# Ranking minibinder variants against a ubiquinol-cytochrome c chaperone domain-containing protein

The target, a protein from Sphingomonadales or possibly one domain of it: MSTPAPSFLQRLFGRRDPKEGLMPLYRAVVAEGRQPHWYRDGAVPDTLDGRFDMIVAILAQVLIRLEQQGGAQESVWLTELFVDDMDGQLRQEGIGDVVVGKHIGRMVSALGGRLAAYRAALAGEADLGEALRRNLYRGTEPAPEALAHVEGALRQRWMRLGSLSRDALLTGDMG

The starting 71-residue minibinder: DREREEFMRRNFGLIKRYFRRYVRRHGIDPGDPDELLRGARDFVRDDMGFPRDIQDFYNRLFRENVDHIFD

Structure prediction before any mutation:
């Protein structure tokens, strides 16, 4: 009888780059942010900016939960996967190197501020609707029922993430 | 904002990775700290296009960590 096989992450990704072990979680974040109901019922703009903003809203929840559970290194790696993916997508759209660099810089600048805003809102220390108007709708005013849809769905996602162990979350389980 | 600065510091490794690519692309001597720091100022301003307050923050981090850019 052979010894137990290497860890799940070692078998999938080897030992090259530990951040690649978080690819299932990253893909789950992107899949959640691409759900049609955000754009249909939530009136999130179905543009490059709106799709980016929606993924950031989901990503922020996951980063905050990881940090709360001692996953600070994993949150850094997940952020790197996001930036790398956005870099690749911009280049696939044919955007030139100088413009890609500016987009990445703007993304990194915005992510820190949005993380702080969403953390305060999800903790009940700030208004989630205002955070969403600023960071998801970018000054366009959604219909009240559309904003309520997004707010409710994000609070539900937040609660489901909070019921997960760190290990479950790290495998891509979003609840 | 202490929380925003903590995020930027925690993710400095990512910024260093982009800077290391910039160093190679521009032929900057990685063994010359003065050349690295001049390059970093150009990188945060021109290549990444950060707002001024973020430029100032990362320039401070690059100065504090010049010997560890390639760690």
């Amino acid at each position: 009888m052979s010894t137990p096989a290497p860890s799940f992450l070692q078998r999938l990704f080897g030992r090259r780059d530990p951040k690649e072990g978080l690819m299932p979680l990253y893909r789950a974040v992107v899949a959640e942010g691409r759900q049609p109901h955000w754009y249909r019922d939530g009136a999130v703009p179905d543009t490059l900016d709106g799709r980016f903003d929606m993924i950031v809203a989901i990503l922020a929840q996951v980063l905050i939960r990881l940090e709360q559970q001692g996953g600070a290194q994993e949150s850094v790696w997940l952020t790197e996967l996001f930036v790398d993916d956005m870099d690749g997508q911009l280049r696939q759209e044919g955007i030139g190197d100088v413009v890609v660099g500016k987009h990445i810089g703007r993304m990194v600048s915005a992510l820190g501020g949005r993380l702080a805003a969403y953390r305060a809102a999800l903790a009940g220390e700030a208004d989630l609707g205002e955070a969403l108007r600023r960071n998801l709708y970018r000054g366009t005013e959604p219909a009240p029922e559309a904003l309520a849809h997004v707010e409710g769905a994000l609070r539900q996602r937040w609660m489901r993430l909070g019921s997960l162990s760190r290990d479950a979350l790290l495998t891509g389980d979003m609840g | 904002d202490r929380e925003r600065e903590e995020f930027m510091r925690r993710n400095f490794g990512l910024i260093k990775r982009y800077f290391r690519r910039y160093v190679r692309r521009h032929g900057i001597d990685p063994g010359d700290p003065d050349e690295l720091l001049r390059g970093a100022r150009d990188f945060v301003r021109d290549d990444m296009g950060f707002p001024r307050d973020i430029q100032d923050f990362y320039n401070r981090l690059f100065r504090e960590n010049v010997d560890h850019i390639f760690d």

The target site was largely helical, with a nonpolar surface formed by Val83, Ile104, Gly105, Val108, Leu111, Gly112 and Leu115, and charges including Glu67, Asp84, Asp87 and Arg119. The binder's first helix laid Phe7, Leu14 and Tyr18 on this surface, while its Glu3, Arg10 and Arg17 formed salt bridges. Binder Met48, Phe50 and Ile54 added packing from the second helix, a loop and the third helix.

All structures and binding effects described here were computed, not measured.

## Trial 1: R4M and F7S

The pair R4M and F7S ranked worse than the starting design, the current lead. Binder Phe7 had rested against target Thr79, Leu111, Gly112 and Leu115, whereas serine only grazed the last two. Met4 kept arginine's contact with target Gly112 and added Gly113. Losing the ring was the likelier cause, though neither mutation was tested alone.

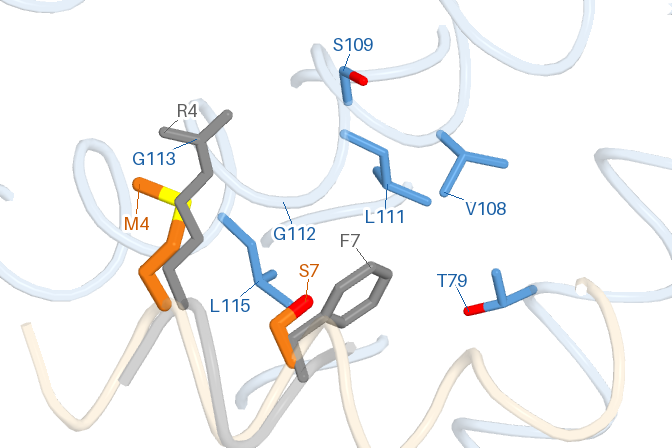
F7S and R4M near target Leu111, Gly112 and Leu115, with old side chains gray, new ones orange and target residues blue. The close-ups each come from a single predicted structure, whose polar contacts are dashed; a bond that most other predictions lack is treated as absent in the text.

## Trial 2: L14S

L14S scored far below the current lead. Leucine had packed against target Glu80 and Val83, and the serine variant could not be placed reliably. A small hydroxyl side chain probably could not cover the same surface.

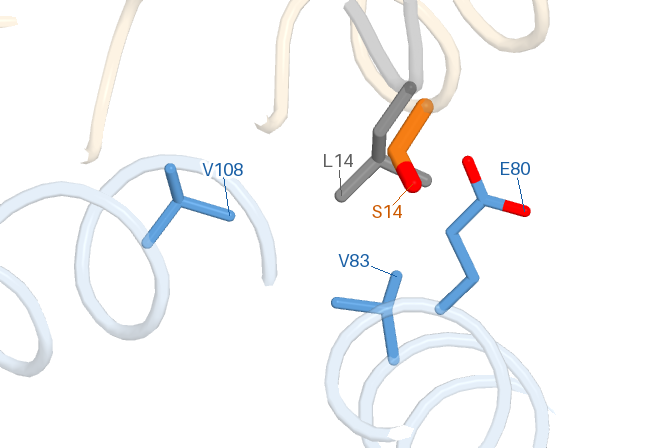
L14S beside target Glu80, Val83 and Val108.

## Trial 3: L14F and R17Y

With L14F and R17Y, the binder was predicted to bind far more weakly. No dependable model of the complex emerged. Tyrosine could not reproduce Arg17's salt bridge to target Asp84, although it removed a positive charge near target Lys19. Phenylalanine may also have been too bulky for leucine's place.

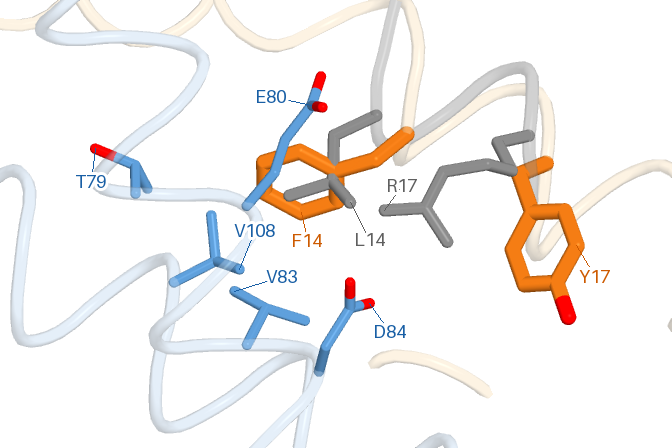
L14F and R17Y with target Glu80, Val83 and Asp84.

## Trial 4: R4I and Y18S

R4I combined with Y18S ranked far worse. Binder Tyr18 had lain against target Val83 and Ile104 and hydrogen-bonded to Asp87, while serine merely brushed target Gly101. Binder Asp46 and Met48 also lost their respective contacts with target Lys102 and Ile104. Ile4 still covered target Gly112 and reached Gly113, so suspicion fell mainly on the missing tyrosine.

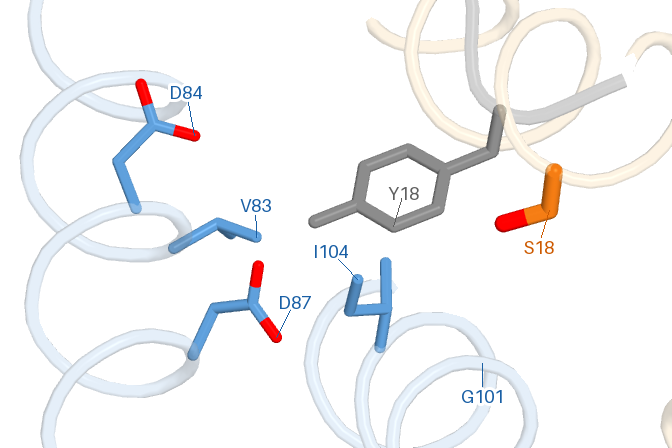
Y18S with target Val83, Asp87, Gly101 and Ile104.

## Trial 5: L14R

Predicted binding was far weaker with L14R. Arginine might seem a natural partner for target Glu80, but the model found no convincing arrangement. Burying a charge beside target Val83 may have cost more than a salt bridge could repay.

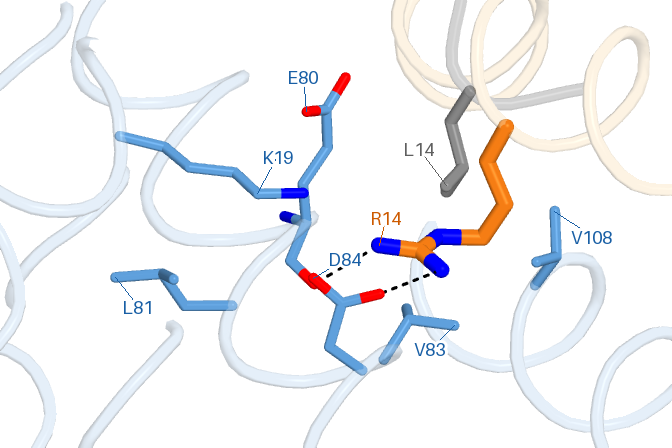
L14R among target Glu80, Val83 and Asp84.

## Trial 6: L14K

The L14K variant scored far below the current lead. Its position on the target was uncertain, as with arginine. This suggested that leucine's contact with target Glu80 was useful as nonpolar packing, which an opposite charge could not replace.

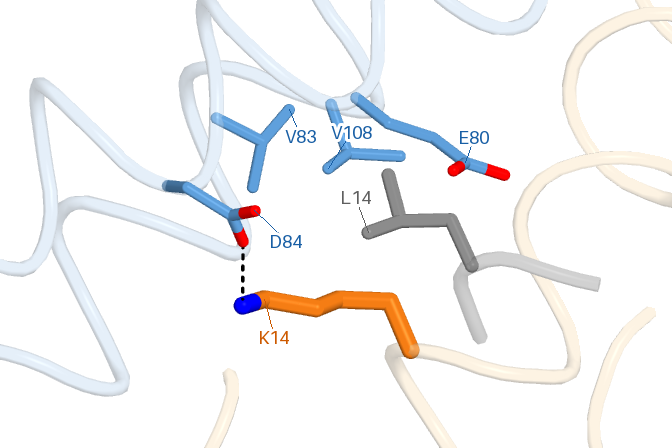
L14K near target Glu80, Val83 and Asp84.

## Trial 7: R21Y and M48N

Together, R21Y and M48N ranked far worse. Binder Arg21 had only skimmed target Asp87, whereas Met48 had covered target Ile104 and Gly105. The shorter, polar asparagine plausibly suited that patch poorly, but without a trustworthy complex or separate mutations the cause stayed open.

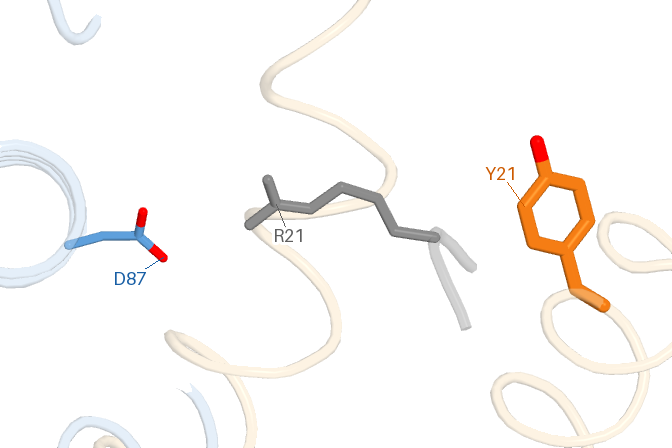
R21Y near target Asp87, with the variant overlaid on the earlier design's pose.

## Trial 8: F7Y

F7Y ranked about level with the current lead and was not kept. The ring still lay on target Leu111, Gly112 and Leu115, trading its contact with Thr79 for a hydrogen bond to the Val108 backbone. The position apparently accepted either aromatic residue, and the extra hydrogen bond brought no net advantage.

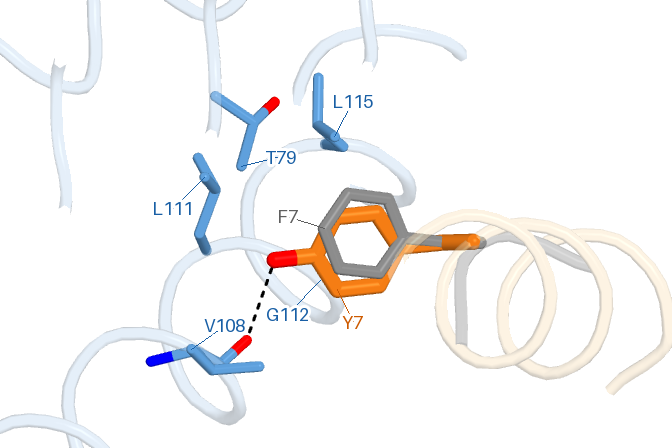
F7Y with target Thr79, Val108, Leu111, Gly112 and Leu115.

## Trial 9: R4L and I54E

The variant carrying R4L and I54E was predicted to bind far more weakly. Binder Arg4 had touched target Gly112, and binder Ile54 had touched target Ser109. The new complex was too uncertain to show what replaced these contacts or which mutation was responsible.

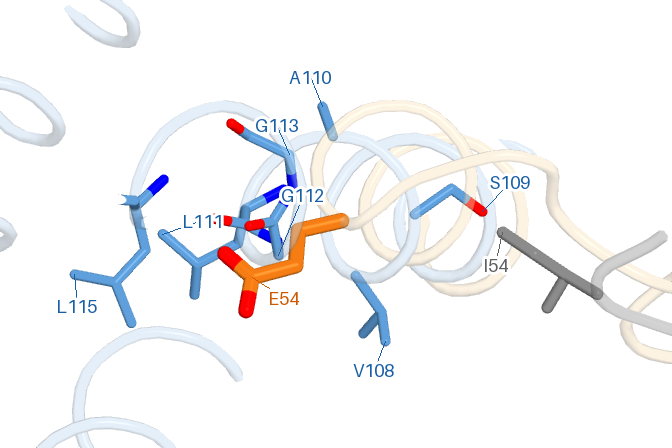
I54E near target Ser109, with the variant superimposed on the earlier design's pose.

## Trial 10: L14A and D47N

L14A with D47N scored far below the current lead. The binder had no well-defined placement. Its Asp47 had made only glancing contact with target Gly101 and Lys102, so trimming Leu14 to a methyl group was the more probable cause, consistent with L14S.

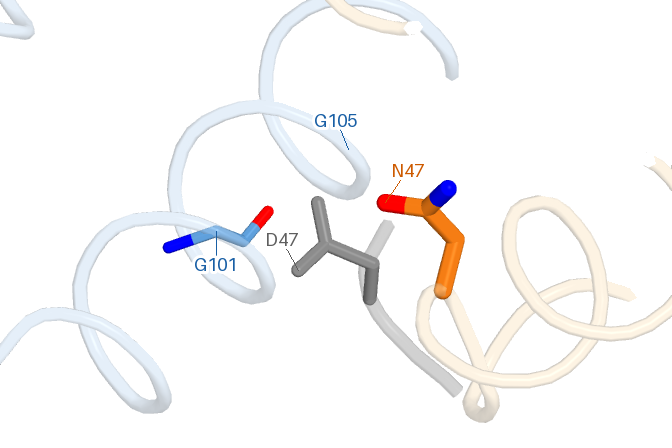
D47N near target Gly101 and Gly105, with the variant overlaid on the earlier design's pose.

## Trial 11: E3D

E3D ranked far better and became the current lead. Like glutamate, the shorter aspartate packed against target Ala116 and Arg119 and formed a salt bridge with the latter. Elsewhere, binder Arg10, Asn11 and Met48 gained packing against target Glu67, Thr79 and Gly101, respectively. The binder may have settled a little differently, but the contacts at position 3 did not explain so large a gain.

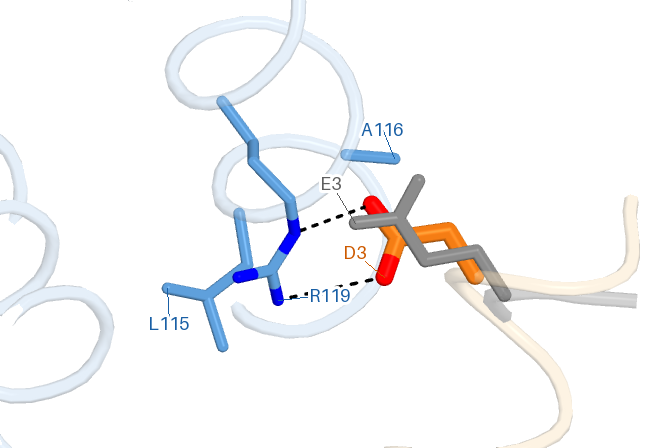
E3D with target Leu115, Ala116 and Arg119.

## Trial 12: L14H and Y18F

Adding L14H and Y18F to the E3D design made predicted binding far weaker. No reliable bound structure was obtained. Phenylalanine lacked the hydroxyl that had bonded to target Asp87, and histidine put a polar ring where leucine had met target Val83. Given the sensitivity of position 14, this trial could not establish the hydroxyl's worth.

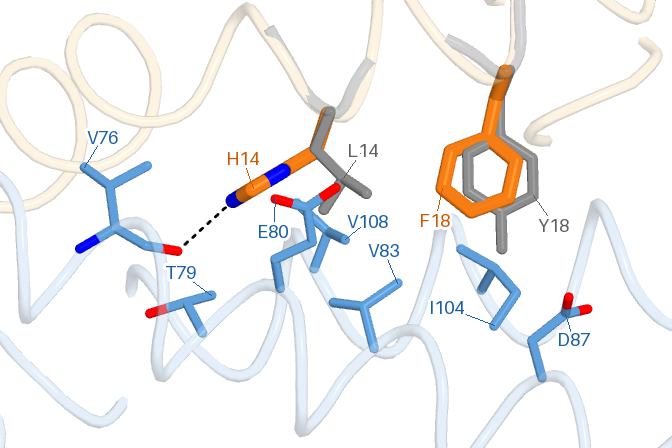
L14H and Y18F with target Glu80, Val83, Asp87 and Ile104.

## Trial 13: L14N

L14N ranked far worse than the current lead. Asparagine still touched target Glu80 and Val83, though binder Arg10 lost its packing against target Glu67. Keeping the same neighbours was evidently insufficient, probably because a polar amide gives up favorable contacts with water when buried.

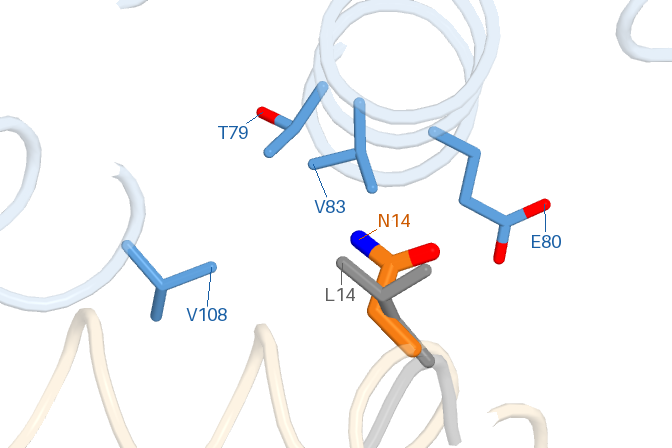
L14N beside target Thr79, Glu80 and Val83.

## Trial 14: R4Q and I54E

R4Q with I54E scored above the current lead, and both were carried forward alongside E3D. Binder Arg4 had by now rested on target Gly113; glutamine hydrogen-bonded to that residue's backbone and packed against Gly112. Glu54 replaced isoleucine's packing on target Ser109 with a hydrogen bond, while binder Phe7 exchanged target Thr79 for Val108.

Either new bond may have helped. I54E had also appeared in a far poorer variant, with R4L and without E3D, so it could not be credited alone.

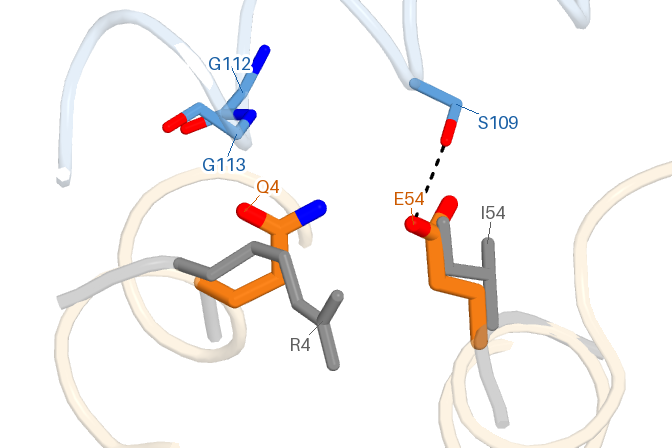
R4Q and I54E with target Ser109, Gly112 and Gly113.

## Trial 15: N11D

N11D was predicted to bind more weakly than the current lead. Aspartate kept asparagine's contact with target Thr79, and binder Glu54 gained packing against target Ser109, so the contacts offered no clear explanation. A new negative charge in the neighbourhood of target Glu80 may have been unfavorable.

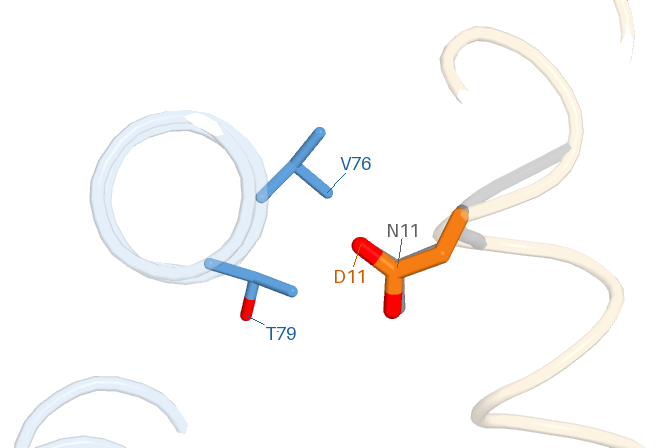
N11D near target Val76 and Thr79.

## The design with E3D, R4Q and I54E

The best design carried these three mutations, ranked far better than the start and had a confidently predicted interface.

Its sequence: DRDQEEFMRRNFGLIKRYFRRYVRRHGIDPGDPDELLRGARDFVRDDMGFPRDEQDFYNRLFRENVDHIFD

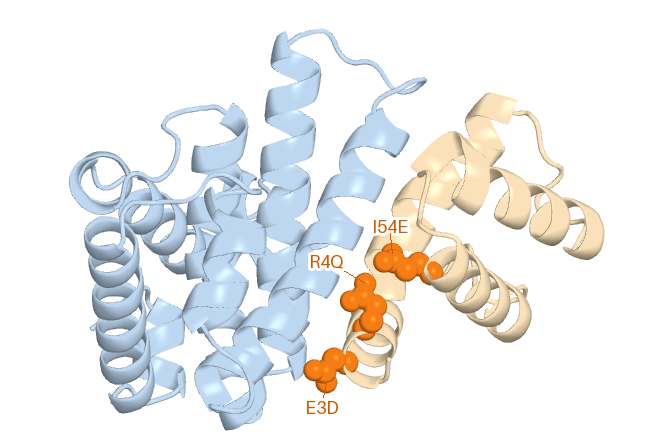
The whole final complex, with the target pale blue, the binder pale orange and the side chains changed by E3D, R4Q and I54E as orange spheres.

## What this target wants from a binder

The predictions favored a nonpolar core on the binder's first helix: phenylalanine or tyrosine at position 7 over target Gly112, leucine at 14 against target Val83, and probably tyrosine at 18 reaching target Asp87. Binder Met48 appeared to extend this core over target Ile104 and Gly105.

Around the core they favored polar partners, most clearly binder Asp3 against target Arg119, and also Gln4 and Glu54 together, bonding to target Gly113 and Ser109. Binder Arg10 and Arg17 retained salt bridges to target Glu67 and Asp84, though their individual value went untested.

The predictions argued most strongly against small, polar or charged replacements for Leu14. They also disfavored aspartate at binder position 11, and the variants that shrank Phe7, Tyr18 or Met48 to polar side chains.